Biochemist: The target is the transcription antitermination protein NusB from Gammaproteobacteria, and the binder is a 64-residue minibinder.
NusB sequence: MIDIPGVSGSLPDQAEPVEQSDQAARNARTKKLSERQKARRMLLQALYQWHIARSPVNEIMAEFLVYYQGKIDREFFKEVFPEVIKHVQELDELMEPLIDRKLEALDPVEISLLRLGLFELAHRIDVPYKVVINEAVELAKVFGATDGHKYINGVLDKASKQLRALERGGTDGI
Starting binder sequence: MEELRRLIRKYQRIIEFMRKKIASMTDGEDKEEAERESLHFEREAARKLFELEVELKRRERRRR

Co-folded model of the target and the binder:
Amino acid sequence: MIDIPGVSGSLPDQAEPVEQSDQAARNARTKKLSERQKARRMLLQALYQWHIARSPVNEIMAEFLVYYQGKIDREFFKEVFPEVIKHVQELDELMEPLIDRKLEALDPVEISLLRLGLFELAHRIDVPYKVVINEAVELAKVFGATDGHKYINGVLDKASKQLRALERGGTDGI
Amino acid sequence: MEELRRLIRKYQRIIEFMRKKIASMTDGEDKEEAERESLHFEREAARKLFELEVELKRRERRRR
């Protein structure tokens, strides 16, 4: 099993003894968000593998769930991975007018990140668009080429103006 | 660094070779069997390729 580089652990506890129930709730949210972040890292690798090998979706998904034994948001991975692939033609069509080169010129990490980000923007309206973009940029910083995160940010920001227009800057909070 | 690039090219060529060989087969049971037999190897190669490409990119970022 490969360790995914750059996975952050839980945030350290802040010692405030009078408000331990509030701190416990914040710690639980932080741990749940960390598990979602780990699921996105696993999604990147699974989408990369699908892009390169084009193996059946269920076989790739089963291998990743067996190989990775850490605490991840398994439900997010299981839900999102097959859905990205189900929608891949739609996602690539959304991507093409937003990129400055042909899809074939994107490296496999870039296209996999853009597919995941576009999927979340288009189909996971429960996730704020700023979170989607920030998470994709952070993955690009860890796994992508030098300055690739700037490219990912630019493409997804353009996409969010179309796909999340209803969110309108007034719903930017998490 | 040059060893990482060599390994990346190796796995890319293996995956390309397997796909070309299978694509050239006449549709039928033999082609379907070859596809099934190659699945685990291609997935392992793609997994290793991801590791190598990410490591190469990490080293390139640190060199700059």
């Amino acid at each position: 099993m490969i360790d995914i580089p750059g996975v952050s652990g839980s945030l350290p506890d802040q010692a405030e003894p009078v408000e331990q129930s509030d701190q416990a709730a914040r710690n639980a949210r932080t741990k749940k968000l960390s598990e979602r972040q780990k699921a996105r890292r696993m999604l990147l690798q699974a989408l990369y593998q699908w892009h390169i090998a084009r193996s059946p979706v269920n076989e790739i998904m089963a291998e990743f769930l067996v190989y990775y034994q850490g605490k991840i948001d398994r439900e997010f991975f299981k839900e999102v991975f097959p859905e990205v692939i189900k929608h891949v033609q739609e996602l690539d069509e959304l991507m093409e007018p937003l990129i400055d080169r042909k899809l074939e010129a994107l490296d496999p990490v870039e296209i996999s990140l853009l597919r995941l980000g576009l999927f979340e923007l288009a189909h996971r309206i429960d996730v704020p668009y700023k979170v989607v973009i920030n998470e994709a940029v952070e993955l690009a910083k860890v796994f992508g080429a030098t300055d690739g995160h700037k490219y990912i940010n630019g493409v997804l920001d353009k996409a969010s103006k179309q796909l999340r227009a209803l969110e309108r800057g007034g719903t930017d909070g998490i | 660094m040059e060893e990482l690039r060599r390994l990346i090219r190796k796995y890319q060529r293996i995956i390309e070779f397997m796909r070309k060989k299978i694509a050239s087969m006449t549709d039928g049971e033999d082609k379907e069997e070859a596809e099934r037999e190659s699945l685990h190897f291609e997935r392992e190669a793609a997994r290793k390729l991801f590791e190598l490409e990410v490591e190469l990119k990490r080293r390139e970022r640190r060199r700059r």
Every structure and every binding result we discuss is computed by a model; none has been measured. Take first the triple mutant E44Y/E53F/K57Y, all on the binder's helix 2. Which is predicted to bind NusB more strongly, this mutant or the parent?

Structural biologist: The parent, by a wide predicted margin. Its Glu53 hydrogen-bonds to NusB's Tyr48 and packs against it, while its Lys57 forms a salt bridge with NusB's Asp107 and rests on Gly144 and Ala145. Glu44 has no steady contact. With all three changed, the model settles on no reliable pose. Losing the positive charge that faces Asp107 may contribute, but the three mutations can't be separated.

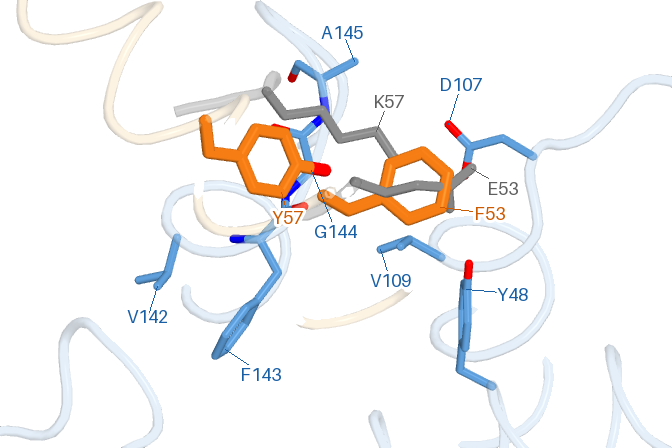
K57Y and E53F near NusB's Tyr48, Asp107, Phe143 and Gly144, with old side chains gray, new ones orange and target residues blue. Dashes in these pictures mark polar contacts in a single prediction; the text follows the consensus of the predictions, so the two can differ.

Biochemist: Now helix 1 of the binder, with R19K/K21F. How does this mutant look for binding?

Structural biologist: Poor: predicted binding deteriorates badly, and the pose is lost. The contacts don't explain so large a drop. In the parent, Arg19 only grazes NusB's Ile52, and Lys21 has no steady contact at all. The parent stays as it is.

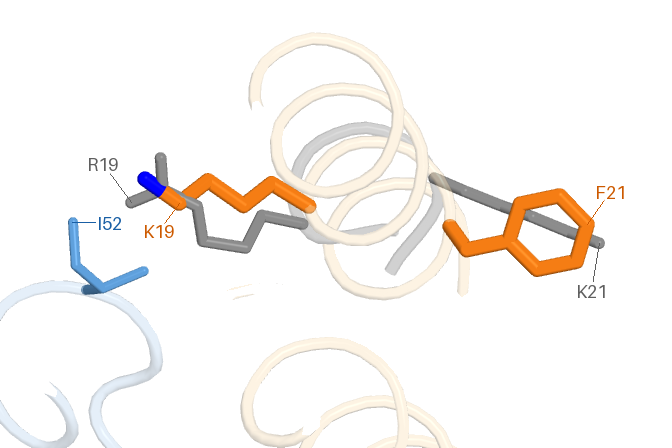
K21F and R19K modelled onto the parent's pose, with NusB's Ile52.

Biochemist: Back on helix 2, consider K57Q/R61L. Would you say this mutant impairs recognition of NusB?

Structural biologist: Yes, severely, according to the prediction. The parent's Arg61 hydrogen-bonds to the backbone of NusB's Lys141, Val142 and Gly144 and packs on Thr146, and Lys57 pairs with Asp107. Neither replacement comes with a dependable pose. Leucine's side chain cannot hydrogen-bond and glutamine has no charge to offer Asp107, so either loss could matter; the pair doesn't tell us which.

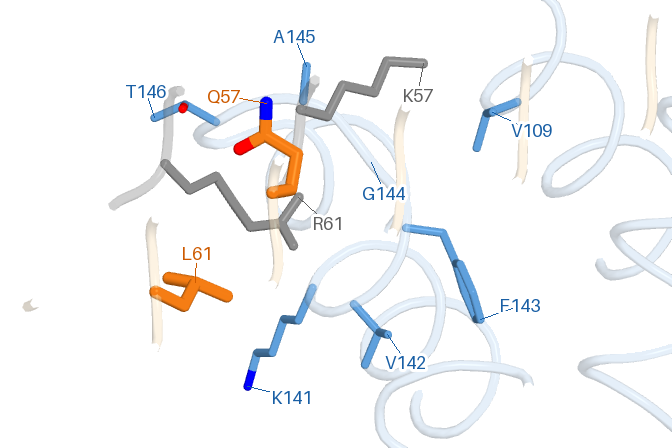
K57Q and R61L modelled onto the parent's pose, near NusB's Lys141, Val142, Gly144, Ala145 and Thr146.

Biochemist: Then take position 61 alone, with R61H. Does that leave binding unchanged?

Structural biologist: No, predicted binding goes down, and by a lot. This mutation stands alone, so the loss belongs to position 61. Histidine is shorter than arginine, and probably can't serve all three backbone partners, Lys141, Val142 and Gly144. The model has no firm pose for it, so that remains an inference.

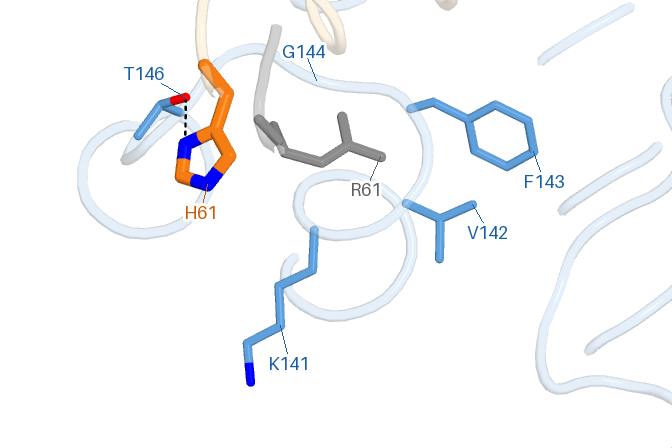
R61H near NusB's Lys141, Val142, Phe143, Gly144 and Thr146.

Biochemist: R43Y/F50I changes two more helix 2 residues. Is it neutral as far as binding goes?

Structural biologist: No, it's predicted to be strongly detrimental. In the parent, Arg43 makes salt bridges with NusB's Glu59 and Glu63 and packs on Gln49, Ser55 and Glu63. Phe50 sits against Leu44, Gln45, Tyr48 and Phe143. The mutant has no trustworthy pose. Tyrosine lacks the positive charge that suits two glutamates, which may be part of the problem, though F50I could be equally to blame.

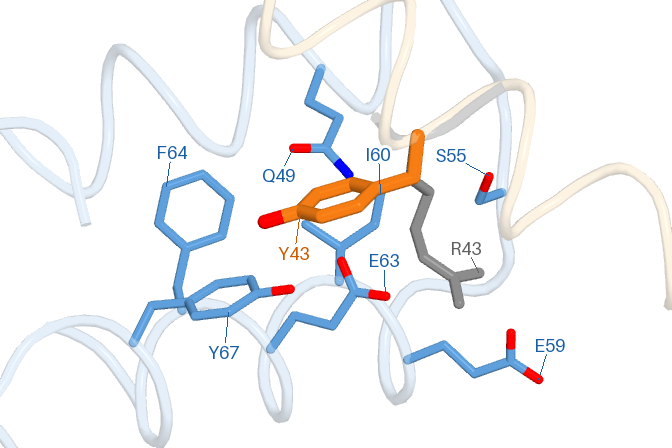
R43Y modelled onto the parent's pose, near NusB's Gln49, Ser55, Glu59, Ile60 and Glu63.

Biochemist: E53D keeps the negative charge at position 53 but shortens the side chain. How would you characterise its impact on the bound state?

Structural biologist: The bound state is predicted to be greatly stabilised, so Asp53 joins the parent. The contacts don't show why. Asp53 keeps both the hydrogen bond to NusB's Tyr48 and the packing on it. It also lies near Asp107, a like charge that should be mildly unfavourable, and Arg43 no longer packs on Glu63.

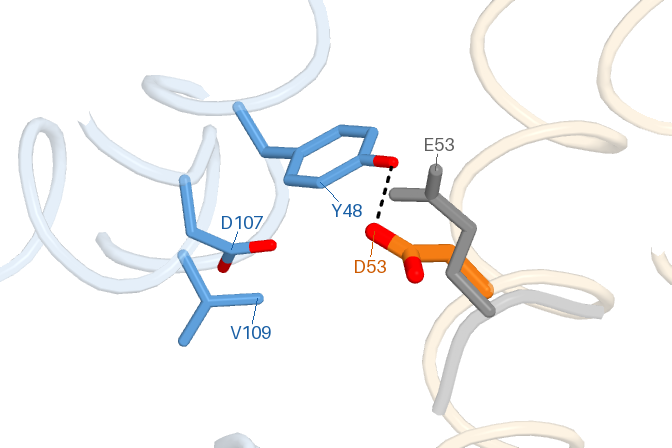
E53D near NusB's Tyr48, Asp107 and Val109.

Biochemist: With Asp53 in the parent, try D53S. Which of the two should bind more strongly?

Structural biologist: The parent, by a large predicted margin. The mutant has no pose worth reading, so we can't see what Ser53 does. Serine is polar but uncharged, which suggests that polarity alone isn't enough opposite Tyr48.

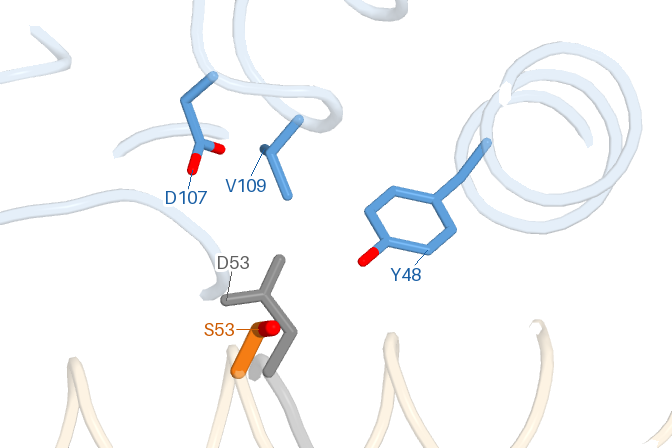
D53S near NusB's Tyr48, Asp107 and Val109.

Biochemist: A46S/D53E puts the original glutamate back at 53 and adds a hydroxyl at 46. How does it look?

Structural biologist: Unpromising: predicted binding falls sharply and the pose becomes unreliable. D53E by itself would undo the earlier gain, so a loss is no surprise. The parent's Ala46 packs on NusB's Gln49 and Ile52, and a polar serine may suit Ile52 less well, but its share of the damage can't be isolated.

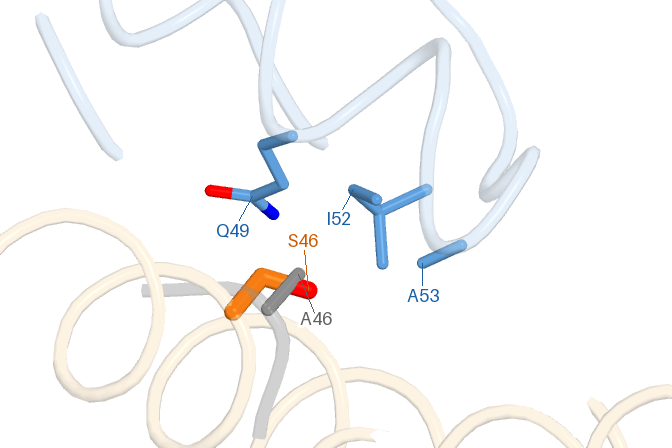
A46S near NusB's Gln49, Ile52 and Ala53.

Biochemist: L39Q swaps a greasy residue near the start of helix 2 for a polar one. True or false: it impairs recognition?

Structural biologist: False; recognition is predicted to improve, so the parent now carries Gln39 as well as Asp53. Locally, contact thins: Leu39 packs on NusB's Ser55 and Pro56, whereas Gln39 merely touches Pro56 and Glu59. The gain may come from helix 1, where Ile8 now packs on Ile52, Ile15 packs on Ala53, and Gln12 hydrogen-bonds to the backbone of Ile52. Arg19 gives up its own hydrogen bond there.

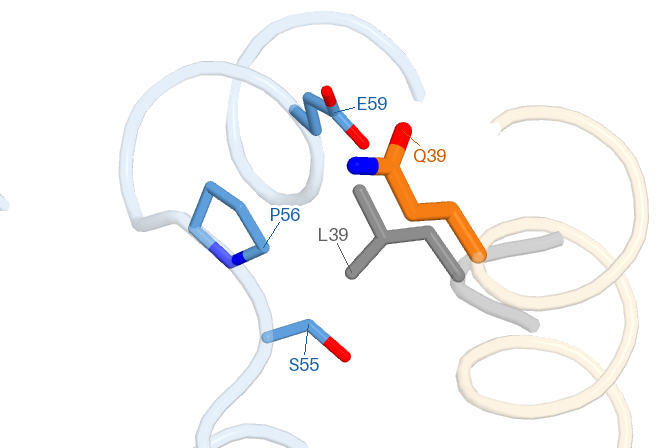
L39Q near NusB's Ser55, Pro56 and Glu59.

Biochemist: Let's revisit D53S, now alongside Gln39. Does it leave binding unchanged?

Structural biologist: No, binding is again predicted to drop steeply. This time there is a pose to inspect: Ser53 only brushes NusB's Tyr48, and the hydrogen bond is gone. Serine is probably too small to replace aspartate here. On helix 1, the contacts of Ile8, Gln12 and Ile15 disappear, while Arg19 hydrogen-bonds to the backbone of Ile52 and packs on Arg54, despite their like charges. That doesn't rescue the mutant.

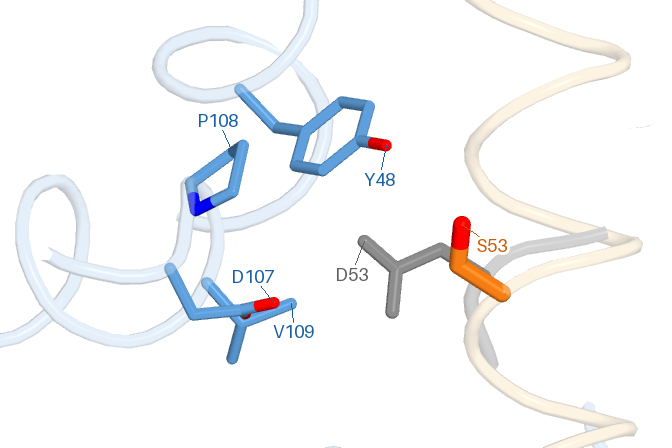
D53S near NusB's Tyr48, Asp107, Pro108 and Val109.

Biochemist: S38N/V54T/K57H makes three changes along helix 2. Is it neutral?

Structural biologist: No, it's predicted to be beneficial, and all three mutations enter the parent. His57 exchanges lysine's salt bridge with NusB's Asp107 for a hydrogen bond, and still packs on Gly144 and Ala145. Thr54 packs on Phe143 just as Val54 does, and position 38 has no steady contact either way. Arg19 takes up the Ile52 and Arg54 contacts we just saw, again replacing those of Ile8, Gln12 and Ile15. A polar, aromatic histidine plausibly suits this site, but no single mutation can claim the gain.

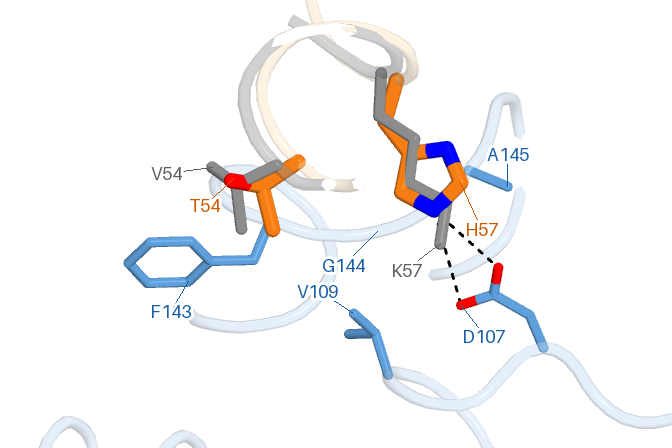
K57H and V54T near NusB's Asp107, Val109, Phe143, Gly144 and Ala145.

Biochemist: R19F puts an aromatic ring on helix 1. What does it do to the bound state?

Structural biologist: It is predicted to destabilise it heavily. Phe19 still packs on NusB's Arg54, but its side chain can't hydrogen-bond, so the link to the backbone of Ile52 is lost. That is the likeliest reason. Nearby, Gln39 gains a hydrogen bond from its own backbone to Ser55, while Arg43 loses its packing on Gln49.

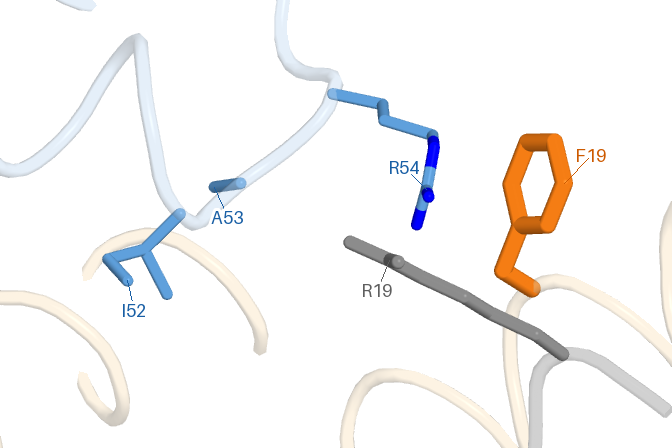
R19F near NusB's Ile52, Ala53 and Arg54.

Biochemist: R43K/R61V keeps the charge at 43 and removes it at 61. Mutant or parent for stronger binding?

Structural biologist: The parent, and the predicted gap is large. Its Arg43 bridges to NusB's Glu59 and Glu63, hydrogen-bonds to Ser55, and also packs on Gln49 and Ile60. Lys43 holds on to Glu63 alone. Val61 only skims Gly144 and Thr146, with every backbone hydrogen bond gone, as expected for a side chain without polar atoms. His57 gains packing on Val109 and Phe143, evidently too little to compensate. The two losses can't be weighed separately.

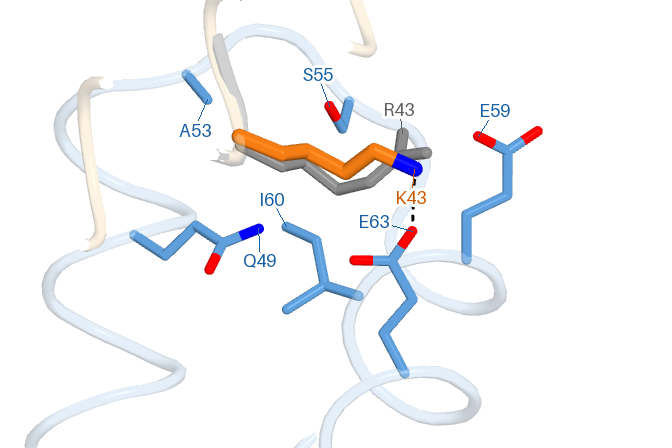
R43K near NusB's Gln49, Ser55, Glu59, Ile60 and Glu63.

Biochemist: R19K is a gentler change at position 19, since the positive charge stays. How does it look?

Structural biologist: Bad: the model expects much weaker binding. Lys19 does keep the hydrogen bond to the backbone of NusB's Ile52, but it packs on Ala53 instead of Arg54. The binder's Glu42 loses both its packing on Ala53 and its hydrogen bond to the backbone of Arg54, and Arg43 lets go of Gln49. Those neighbouring losses may explain the drop; His57's new packing on Phe143 doesn't offset them.

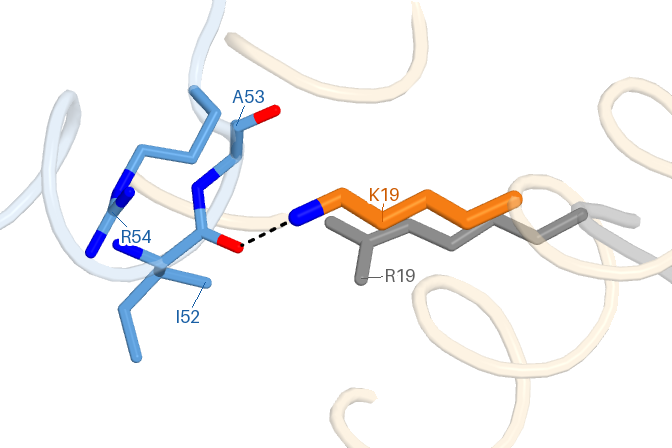
R19K near NusB's Ile52, Ala53 and Arg54.

Biochemist: R19Q/R61H replaces an arginine on each helix. Does it impair recognition?

Structural biologist: It does, and markedly, by the model's reckoning. Gln19 keeps both the hydrogen bond to the Ile52 backbone and the packing on Arg54. His61 hydrogen-bonds to the backbone of NusB's Gly144 and Thr146, but no longer reaches Lys141 or Val142. That shorter reach is a reasonable suspect, though Gln19 isn't cleared. New contacts from Gln39's backbone to Ser55 and from His57 to Phe143 don't make up the difference.

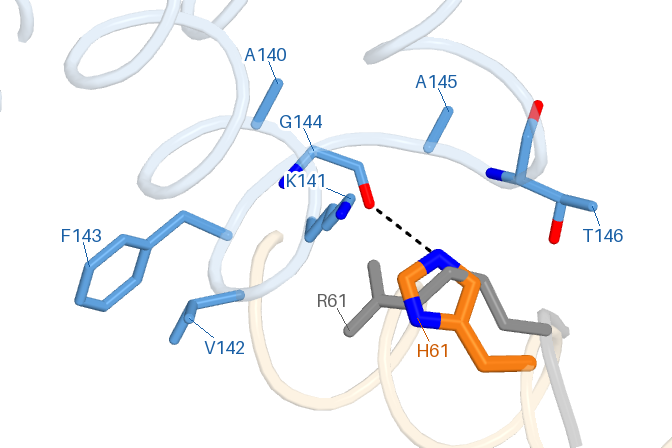
R61H near NusB's Lys141, Val142, Phe143, Gly144 and Thr146.

Biochemist: I14E/R62E places a negative charge on each helix. Does binding stay the same?

Structural biologist: Yes, it's predicted to be essentially unchanged. Neither position has a steady contact with NusB before or after, which fits. The mutant offers no advantage, so the parent keeps Ile14 and Arg62.

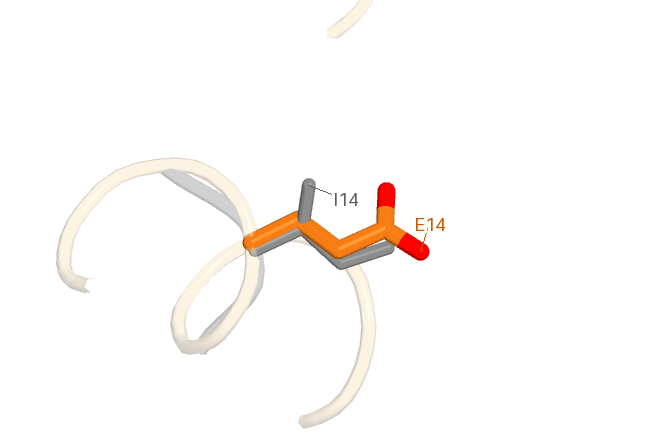
I14E, with no NusB residue close enough to be drawn.

Biochemist: F50M keeps a greasy side chain at 50 but removes the ring. Neutral?

Structural biologist: Far from it: the prediction is strongly detrimental, with no credible pose. Phe50 in the parent packs on NusB's Leu44, Gln45, Tyr48 and Phe143. Methionine is also hydrophobic, so the aromatic ring itself seems to matter beside Tyr48 and Phe143.

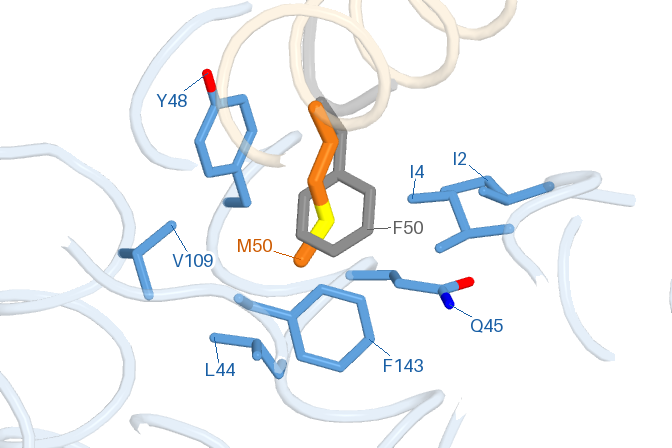
F50M near NusB's Leu44, Gln45, Tyr48 and Phe143.

Biochemist: Q39E/R47N/F50R alters the charge at three helix 2 positions. What happens to the bound state?

Structural biologist: It is predicted to be severely destabilised, and no usable pose emerges. The parent's Arg47 forms a salt bridge with NusB's Glu63 and packs on Tyr67; asparagine has no charge to give. Gln39 packs on Ser55 and Pro56. F50R puts a charge where a ring packs, probably a poor exchange, but the mutant doesn't divide the blame.

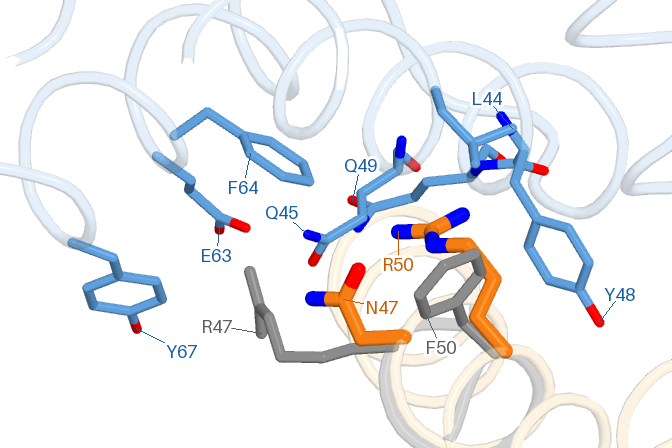
F50R and R47N modelled onto the parent's pose, near NusB's Leu44, Tyr48, Glu63 and Tyr67.

Biochemist: Q12H/M18R returns to helix 1. Which binds more strongly, mutant or parent?

Structural biologist: The mutant is predicted to, so both mutations are carried forward. The contacts say little about why. His12 just touches NusB's Ile52, and Arg18 has no steady contact. Asp53 no longer sits close to the like-charged Asp107, which might help, but neither mutation can be credited alone.

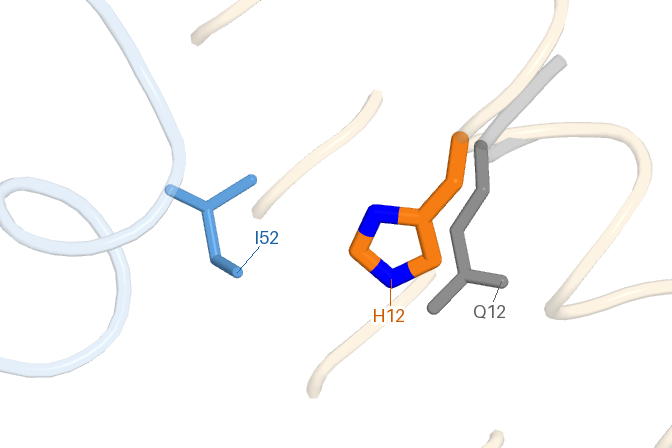
Q12H near NusB's Ile52.

Biochemist: Which design stands as the overall best, then?

Structural biologist: This one, with Q12H, M18R, S38N, L39Q, E53D, V54T and K57H together. It is predicted to bind far more strongly than the starting design.
Final binder sequence: MEELRRLIRKYHRIIEFRRKKIASMTDGEDKEEAERENQHFEREAARKLFELDTELHRRERRRR

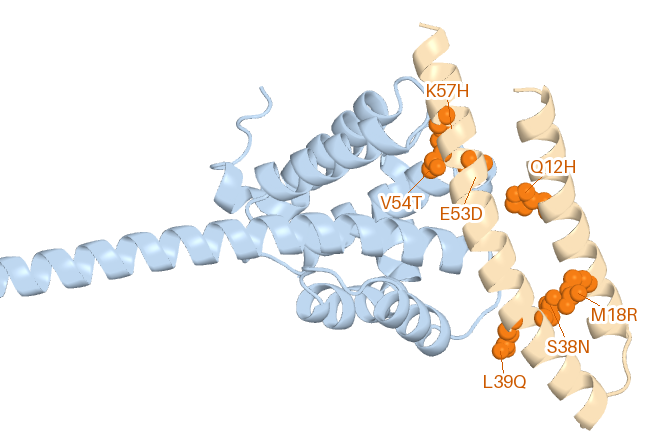
The whole final complex, with NusB pale blue, the binder pale orange, and side chains that differ from the start as orange spheres.

Biochemist: So what does NusB want from a binder at this site?

Structural biologist: The predictions favor a helix 2 that carries most of the interface, with helix 1 helping through Arg19.

At 50, they favor phenylalanine against NusB's Leu44, Gln45, Tyr48 and Phe143; methionine alone fails, and isoleucine and arginine appear only in failed combinations. At 53, they favor a short acid facing Tyr48: aspartate beats glutamate, and serine fails twice. At 61, they favor arginine, whose side chain reaches the backbone of Lys141, Val142 and Gly144; histidine alone is much worse.

Arg43 and Arg47 suit the acidic Glu59 and Glu63, although their replacements were only tested alongside other mutations. At 19, arginine is favored too: lysine and phenylalanine each fail alone, so neither charge nor bulk is sufficient.

Position 39 accepts glutamine over leucine. Histidine at 57 looks compatible with Asp107 and its surroundings, but its own contribution is unproven.

What to avoid, on these predictions, is trimming the arginines at 19 and 61, losing the ring at 50, or losing the acid at 53. Positions without contact, such as 14 and 62, seem more forgiving, at least as a pair.